Client: My target is a two-component system response regulator from Desulfuromonas sp., possibly just one domain of it.

The target sequence is MERSRWPGMVRQLMAKTVLVVDDSASTRQTVTFVLGRSGYSVVAAIDGIDALRKIAEEPIDLIVTEVNMPNLSGVDFVEEVRKSEGCVDIPVIVLTIENDQKVRKRMKQLDCADWLEKPLKTESLLSSVESALANSGGKH

The starting minibinder is PSAEEAREEARRLMERLRALAEEWLSEPDPLKHLDDVIQFVRVVLDVYEEDPEVTEEDIRRLRAFLEALEEYREKGGAPPEALLEALEELA

Co-folded model of the target and the binder:
Amino acid sequence: MERSRWPGMVRQLMAKTVLVVDDSASTRQTVTFVLGRSGYSVVAAIDGIDALRKIAEEPIDLIVTEVNMPNLSGVDFVEEVRKSEGCVDIPVIVLTIENDQKVRKRMKQLDCADWLEKPLKTESLLSSVESALANSGGKH
Amino acid sequence: PSAEEAREEARRLMERLRALAEEWLSEPDPLKHLDDVIQFVRVVLDVYEEDPEVTEEDIRRLRAFLEALEEYREKGGAPPEALLEALEELA
Repeated sequence: MERSRWPGMVRQLMAKTVLVVDDSASTRQTVTFVLGRSGYSVVAAIDGIDALRKIAEEPIDLIVTEVNMPNLSGVDFVEEVRKSEGCVDIPVIVLTIENDQKVRKRMKQLDCADWLEKPLKTESLLSSVESALANSGGKH
Repeated sequence: PSAEEAREEARRLMERLRALAEEWLSEPDPLKHLDDVIQFVRVVLDVYEEDPEVTEEDIRRLRAFLEALEEYREKGGAPPEALLEALEELA
């Protein structure tokens, strides 16, 4: 019989950490609200530079990122992630209003797991995160 | 969570939303992220309208804020007085 005294500890050990990267405070809060209620741990970053710092500071299991951000764009950020040992395989989901096909093709070449358009649909985000995490657990 | 935990979570969210909206309105161009603010409020409303532990007063405040945000989107320019009033009542 598992100890019910530590439900929070068991959930934390099994919780996946999602990094949301967006210069919009509201989008960071939306993703945090949606994923937090489903049991994910959410870390927020305001741009690609901040995101790279967060990745260096703690383990990240999945990234949700905008494309158009100041300082370091989403494309440049993902390029840096894919170059770095230890994080090259982190699943990336794009969440953006951007619809330029060249950008979309570039993100696919960078092995982004999904491309979600704003405005955010809660079910789409949850399904995309769940699917991307399931695929990464069995692959390199 | 318990009824009291759910109410406290909602109260904290309303306080965070108010703080977030105050910071957003102080930006040089609030219209830049207005659609993201609207989306956040809509997502929260969709969840809270189905939650029996969230008070009708909080839902009413969120709806009023959403309506004021949508009016701002239609008119542009400076934030309308109704938006500032709705923000002040959030928490």

How does it sit?

Consultant: Every structure and outcome here is a computer prediction, with no laboratory measurement behind it. The binder lies mainly along the target helix running through Thr30 and Phe33. From its first helix, Leu13 meets target Phe33, and Leu20 covers target Ala25, Ser26 and Gln29. Its second helix supplies Phe40, Val43, Val44, Val47 and Tyr48 for packing, while His33, Asp36 and Gln39 reach neighbouring target loops. This design is our initial parent sequence.

Client: Take asparagine in place of His33, which rests on target Ser24, and serine in place of Phe40, which lies on target Gln29 and Thr30. Beneficial, detrimental or neutral?

Consultant: Strongly detrimental, as predicted. Ser40 hydrogen-bonds to target Thr30, but Asn33 has no lasting contact, and binder Asp36 loses its bonds to target Thr27 and Lys118. One small polar group probably cannot replace a ring's broad packing.

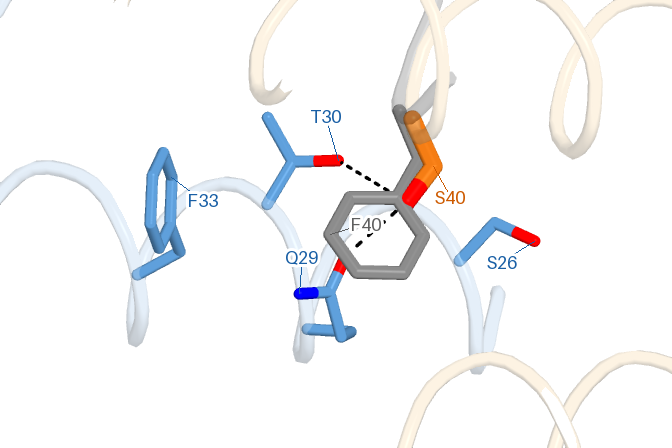
Serine in place of Phe40 near target Gln29 and Thr30, with the old side chain gray, the new one orange and target residues blue. Throughout, dashed lines are the polar contacts of just the one model drawn; the discussion ignores those that don't recur across predictions.

Client: Next is phenylalanine in place of Leu13, histidine in place of Val37, tyrosine in place of Phe40 and arginine in place of Val43. The originals cover target Gln29, Thr30 and Phe33, with Val37 grazing target Ser26. Does binding weaken or strengthen?

Consultant: It is predicted to weaken sharply, leaving no reliable pose. All four side chains grow, so crowding is plausible.

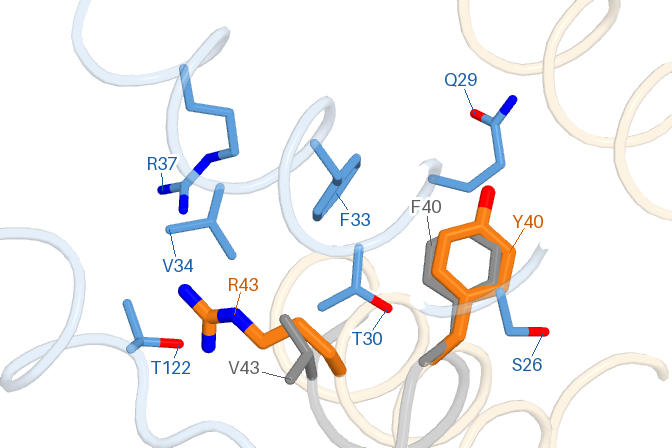
Arginine in place of Val43 and tyrosine in place of Phe40, near target Thr30 and Phe33.

Client: Is valine in place of Ala6, with alanine in place of Glu9, an improvement? Neither original keeps contact with the target.

Consultant: Yes, a predicted improvement, and this mutant becomes the parent sequence. The new residues also stay clear of the target, so contacts don't explain the gain.

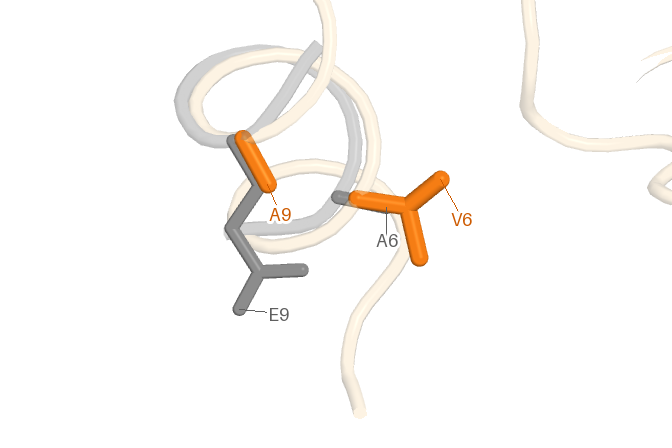
Valine in place of Ala6 and alanine in place of Glu9, with no target residue close enough to draw.

Client: What happens to affinity with valine in place of Leu13, proline in place of Leu20, glutamate in place of Lys32 and phenylalanine in place of His33? The leucines sit as before, Lys32 brushes target Asp23, and His33 contacts target Asp23 and Ser24.

Consultant: Predicted affinity falls steeply. The binder shifts, Pro20 only grazes target Gln29, and the other three lose contact. Binder Asp36 also gives up its hydrogen bonds. Proline may distort the first helix, and glutamate may be repelled by target Asp23.

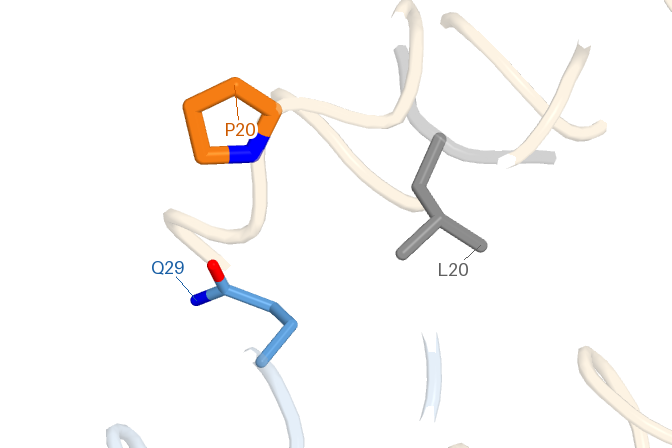
Proline in place of Leu20 near target Gln29, with the old binder overlaid on the new pose.

Client: How would you label valine in place of Leu20, with glutamine in place of Lys32? These sit over target Ala25, Ser26 and Gln29, and beside target Asp23, respectively.

Consultant: Detrimental, by prediction. Val20 reaches the same three residues, while Gln32 loses contact. The shorter valine may pack less snugly, or the missing positive charge may matter near the aspartate.

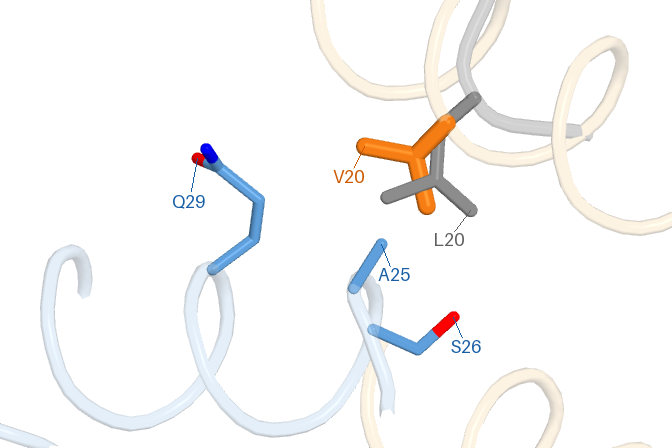
Valine in place of Leu20, beside target Ala25, Ser26 and Gln29.

Client: Does phenylalanine in place of Lys32, with tyrosine in place of His33, weaken or strengthen binding? Both originals border target Asp23, and His33 also touches target Ser24.

Consultant: It weakens greatly in the prediction, and the binder's position becomes uncertain. Two large rings seem poorly suited to this small, polar loop.

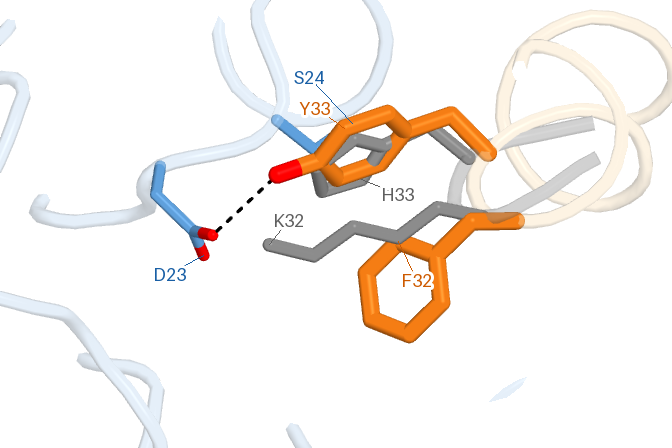
Tyrosine in place of His33 and phenylalanine in place of Lys32, near target Asp23 and Ser24.

Client: Is lysine in place of Leu20, with tyrosine in place of Phe40, an improvement? The originals flank target Gln29.

Consultant: No, it's a long predicted step backward, with no dependable pose. Both add polar groups that may be costly to bury in a packed region.

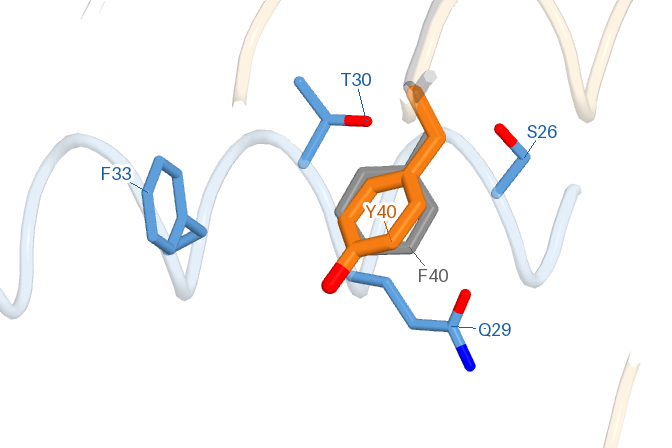
Tyrosine in place of Phe40, near target Gln29 and Thr30.

Client: Consider asparagine in place of Asp36, phenylalanine in place of Gln39, glutamine in place of Phe40 and methionine in place of Val47. What do the originals touch, and what happens to affinity?

Consultant: Asp36 hydrogen-bonds to target Ser24 and Thr27 and forms a salt bridge with target Lys118. Gln39 lies against target Pro119 and bonds to the backbone of target Leu120. Phe40 covers target Gln29 and Thr30, and Val47 meets target Phe33 and Arg37. Expected affinity drops sharply, and no convincing complex forms. Asparagine lacks the charge for the salt bridge and phenylalanine's side chain cannot hydrogen-bond, so both anchors probably suffer.

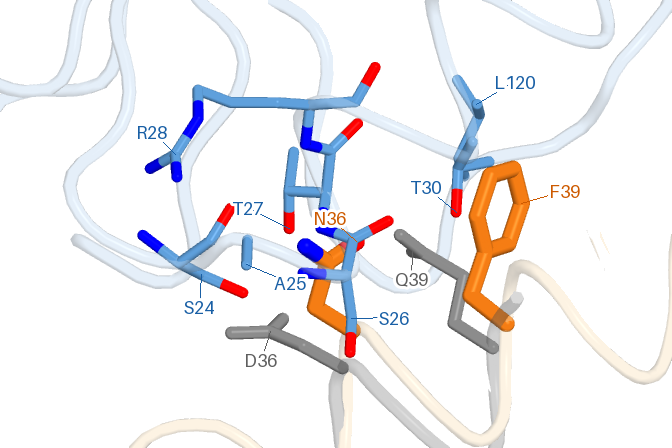
Asparagine in place of Asp36 and phenylalanine in place of Gln39, overlaid on the earlier pose near target Ser24, Thr27 and Leu120.

Client: Which label fits lysine in place of Leu13, tyrosine in place of both Gln39 and Phe40, and leucine in place of Val44? Leu13 and Val44 contact target Phe33, Gln39 holds target Leu120, and Phe40 covers target Thr30.

Consultant: The prediction is severely detrimental, with the placement unresolved. A charge beside target Phe33 and extra bulk at the backbone bond could each contribute.

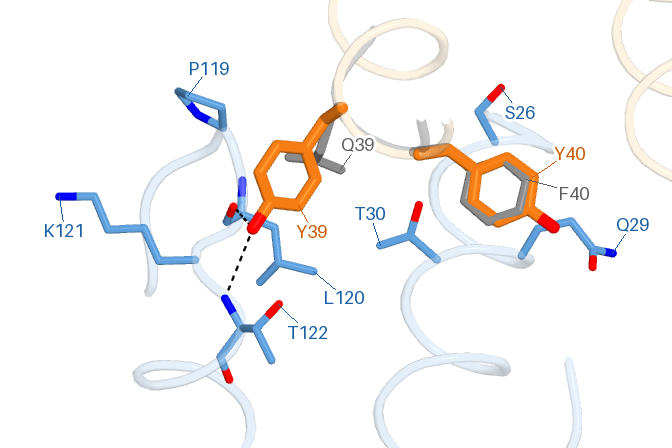
Tyrosine in place of both Gln39 and Phe40, near target Thr30, Pro119 and Leu120.

Client: Now phenylalanine in place of Leu20, alanine in place of Val43, threonine in place of Val47 and asparagine in place of Tyr48. Leu20 covers target Ala25, and the rest surround target Phe33. Weaker or stronger?

Consultant: Much weaker, according to the prediction, which finds no trustworthy pose. Stripping nonpolar surface from three sides of target Phe33 at once is a likely cause.

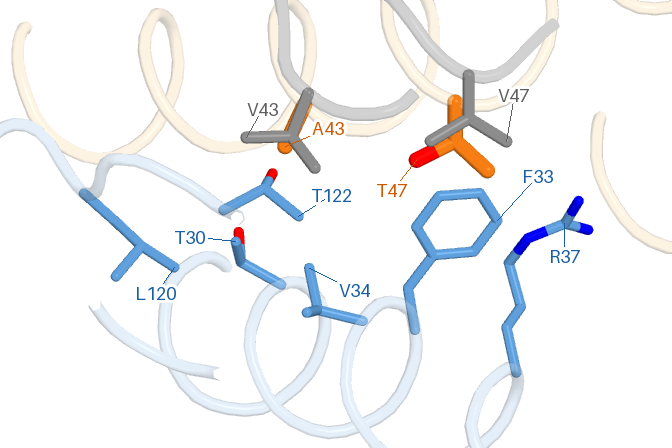
Threonine in place of Val47 and alanine in place of Val43, overlaid on the earlier pose near target Phe33 and Arg37.

Client: Does phenylalanine in place of Val43, with tryptophan in place of Asp51, improve on the parent sequence? Val43 sits on target Thr30 and Phe33, while Asp51, in a loop, skims target Arg37.

Consultant: No, it's predicted to be far poorer, without a settled pose. Position 43 may lack room for a ring, though the tryptophan could also be responsible.

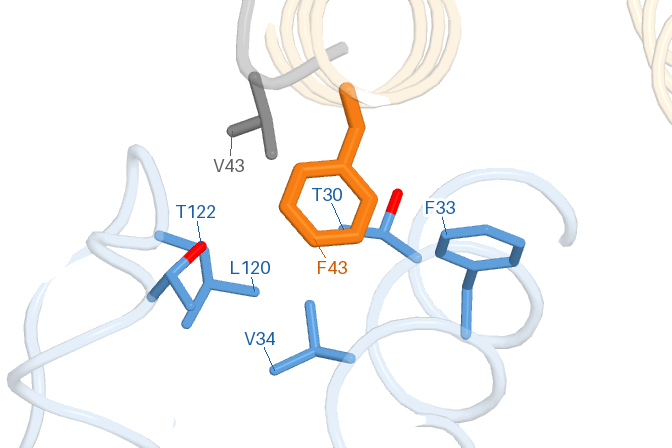
Phenylalanine in place of Val43, near target Thr30, Phe33 and Val34.

Client: What becomes of affinity with phenylalanine in place of Lys32, alanine in place of Asp36, isoleucine in place of Phe40 and alanine in place of Val44? The originals run from target Asp23, past Ser24 and Thr30, to Phe33.

Consultant: Computed affinity falls a long way, and the docking is unreliable. Alanine can make none of Asp36's side-chain bonds, and the smaller residues at 40 and 44 probably leave gaps.

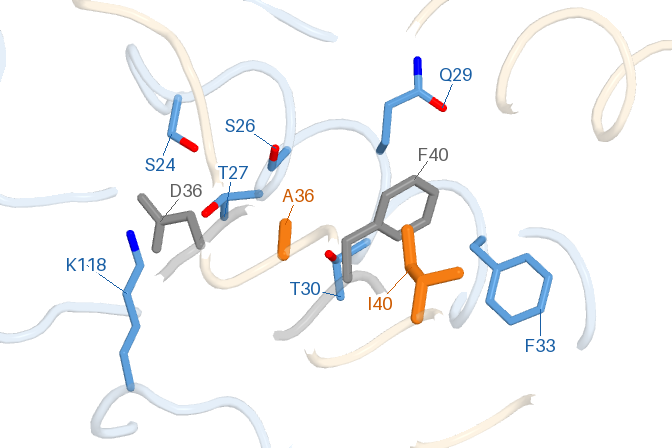
Alanine in place of Asp36 and isoleucine in place of Phe40, overlaid on the earlier pose near target Ser24, Thr30 and Lys118.

Client: How do you label valine in place of Leu13, alanine in place of Lys32, leucine in place of Phe40 and phenylalanine in place of Tyr48? Leu13 and Tyr48 touch target Phe33, Lys32 borders target Asp23, and Phe40 covers target Thr30.

Consultant: Heavily detrimental in the prediction, with no clear binding position. The packing residues stay hydrophobic but all shrink, suggesting that shape matters too.

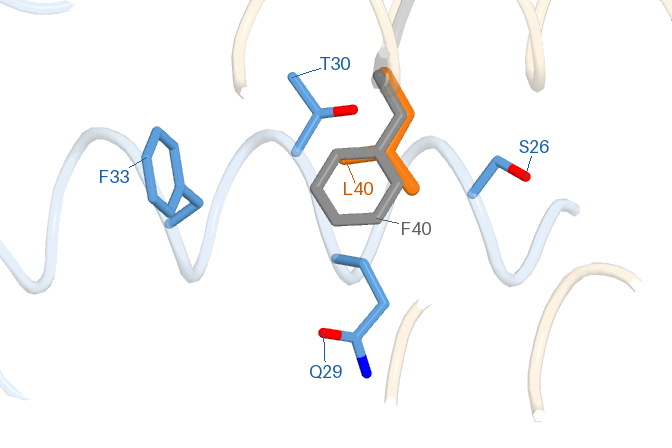
Leucine in place of Phe40, overlaid on the earlier pose near target Gln29 and Thr30.

Client: Take asparagine in place of Lys32, tyrosine in place of His33, histidine in place of Asp36 and glutamate in place of Val47. The first three face target Asp23 or Ser24, and Val47 meets target Phe33 and Arg37. Does binding weaken or strengthen?

Consultant: Predicted binding weakens drastically, and no pose is credible. Glutamate could in principle pair with target Arg37, but that seems unlikely to offset disrupting Asp36's network.

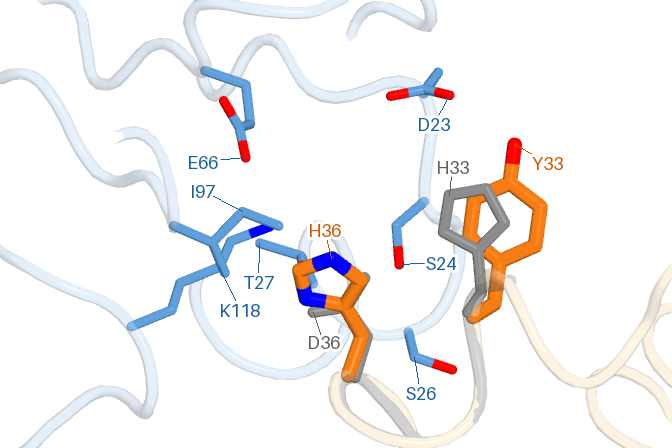
Histidine in place of Asp36 and tyrosine in place of His33, overlaid on the earlier pose near target Asp23, Ser24 and Lys118.

Client: Is it an improvement to have isoleucine in place of Arg16, methionine in place of Leu20, threonine in place of Asp36 and tyrosine in place of Phe40? Arg16 grazes target Gln29, Leu20 and Phe40 press against it, and Asp36 pairs with target Lys118.

Consultant: No, the prediction is a major setback, with the pose in doubt. Threonine can hydrogen-bond but cannot supply the salt bridge, which may be part of the cost.

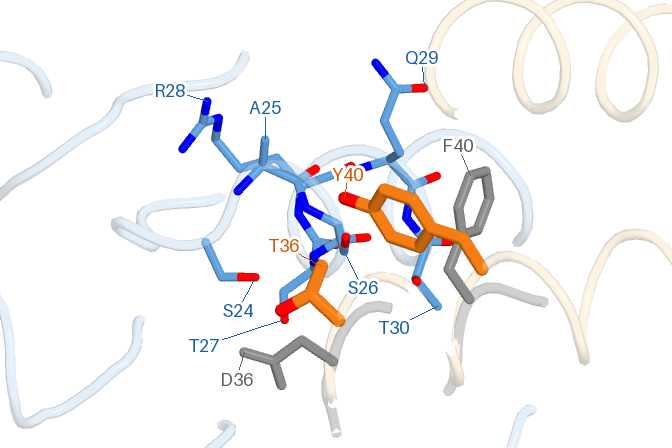
Tyrosine in place of Phe40 and threonine in place of Asp36, overlaid on the earlier pose near target Ser24, Thr27 and Thr30.

Client: What happens to affinity with isoleucine in place of Asp35, methionine in place of Val37, isoleucine in place of Val44 and alanine in place of Val47? Asp35 has no regular contact, Val37 grazes target Ser26, Val44 touches target Phe33, and Val47 touches target Phe33 and Arg37.

Consultant: Predicted affinity rises, making this the new parent sequence. Ile35 reaches target Ile97 and Pro119, and Met37 still only grazes target Ser26. Ile44 and Ala47 both touch target Phe33, although Tyr48 eases away and Ala47 falls short of target Arg37. Binder Gln39 adds a hydrogen bond to target Thr27 and contact with Thr30, and binder Val43 gains target Val34. The new hydrophobic patch and closer seating may explain the gain, but no substitution is isolated.

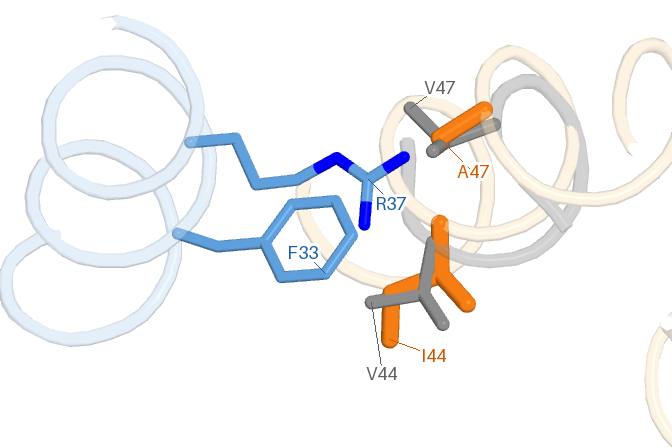
Alanine in place of Val47 and isoleucine in place of Val44, near target Phe33 and Arg37.

Client: Which label suits arginine in place of Glu15, with leucine in place of Phe40? Glu15 is off the interface, and Phe40 now covers target Gln29, Thr30 and Phe33.

Consultant: Detrimental, as modelled. Arg15 stays away from the target, and Leu40 moves to target Ser26. The binder shifts, bringing its Pro1 and Val6 onto target Arg37 and pulling Leu20 off its patch. The ring probably helps set the alignment, although the arginine may play a part.

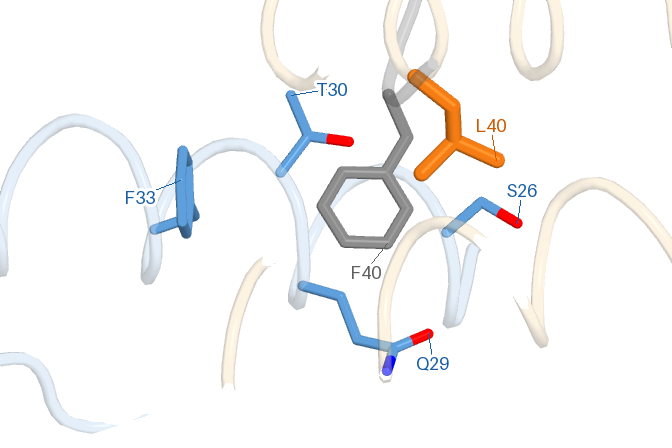
Leucine in place of Phe40, near target Ser26, Gln29, Thr30 and Phe33.

Client: Does leucine in place of Met14, with phenylalanine in place of Tyr48, weaken or strengthen binding? Met14 makes no sustained contact, and Tyr48 now just brushes target Phe33.

Consultant: Neither; predicted binding is about steady, and the parent sequence stays. Neither new residue holds the target, and binder Ile44 slips off target Phe33. The tyrosine's hydroxyl appears dispensable here.

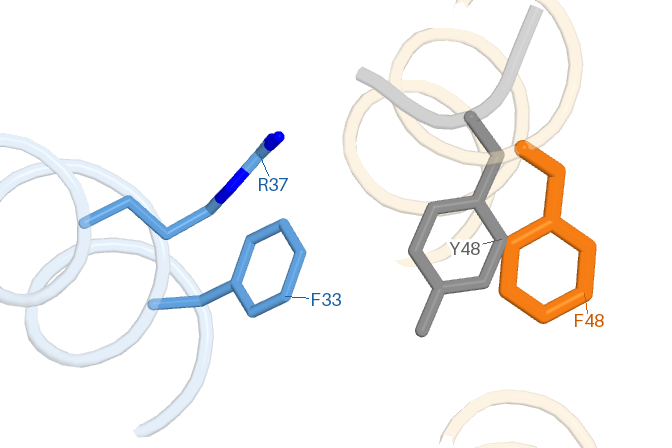
Phenylalanine in place of Tyr48, near target Phe33 and Arg37.

Client: Consider tyrosine in place of His33, phenylalanine in place of Ile35, asparagine in place of Gln39 and isoleucine in place of Phe40. His33 now hydrogen-bonds to target Asp23, Ile35 covers target Ile97 and Pro119, Gln39 bridges target Thr27 and Leu120, and Phe40 spans target Gln29 to Phe33. An improvement?

Consultant: No, a large predicted step backward. Phe35 keeps the same partners, but Tyr33 loses contact. Asn39 retains the backbone bond while missing target Thr27, and Ile40 holds only target Thr30. The binder shifts and Leu20 lifts away, suggesting that the shorter residues cannot span these sites.

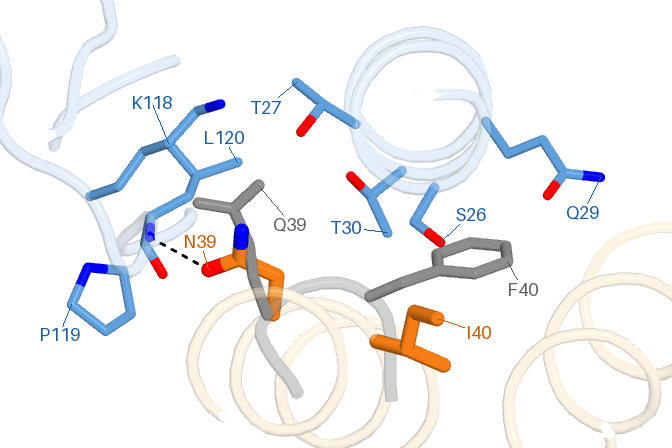
Asparagine in place of Gln39 and isoleucine in place of Phe40, near target Thr27, Thr30 and Leu120.

Client: Which design comes out best, and what does this target want?

Consultant: The best carries valine in place of Ala6, alanine in place of Glu9, isoleucine in place of Asp35, methionine in place of Val37, isoleucine in place of Val44 and alanine in place of Val47. It is predicted to bind better than the start, with a confidently modelled interface.

Its sequence is PSAEEVREAARRLMERLRALAEEWLSEPDPLKHLIDMIQFVRVILDAYEEDPEVTEEDIRRLRAFLEALEEYREKGGAPPEALLEALEELA

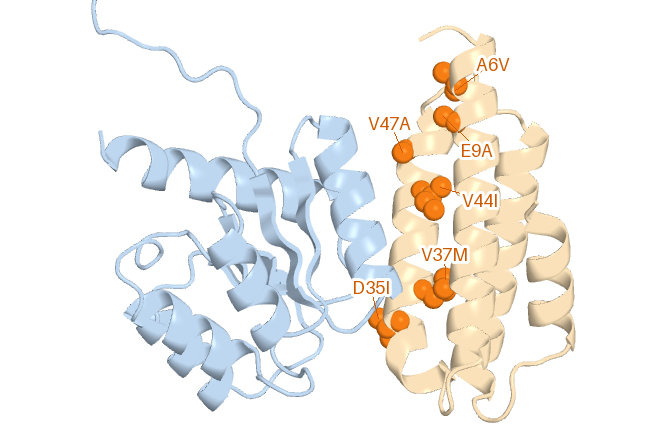
The final complex, with the target pale blue, the binder pale orange and side chains that differ from the start as orange spheres.

Consultant: The predictions favor a fitted hydrophobic face along the target helix. That means phenylalanine at binder position 40, leucine at 20, and aliphatic Leu13, Val43, Ile44 and Ala47 around target Phe33. They also favor a nonpolar residue at 35, facing target Ile97 and Pro119.

Beside that face, they favor precise polar partners. Binder Lys32 and His33 engage target Asp23. Binder Asp36 ties together target Ser24, Thr27 and Lys118, despite the like charge of target Asp22 nearby. Binder Gln39 has the length to link target Thr27 with the Leu120 backbone.

The predictions argue against replacing Phe40 or Asp36, putting larger rings at 32 and 33, adding bulk at 43, or placing proline or charges in the packed face. Every mutant combines substitutions, so these preferences are inferences rather than separately established effects.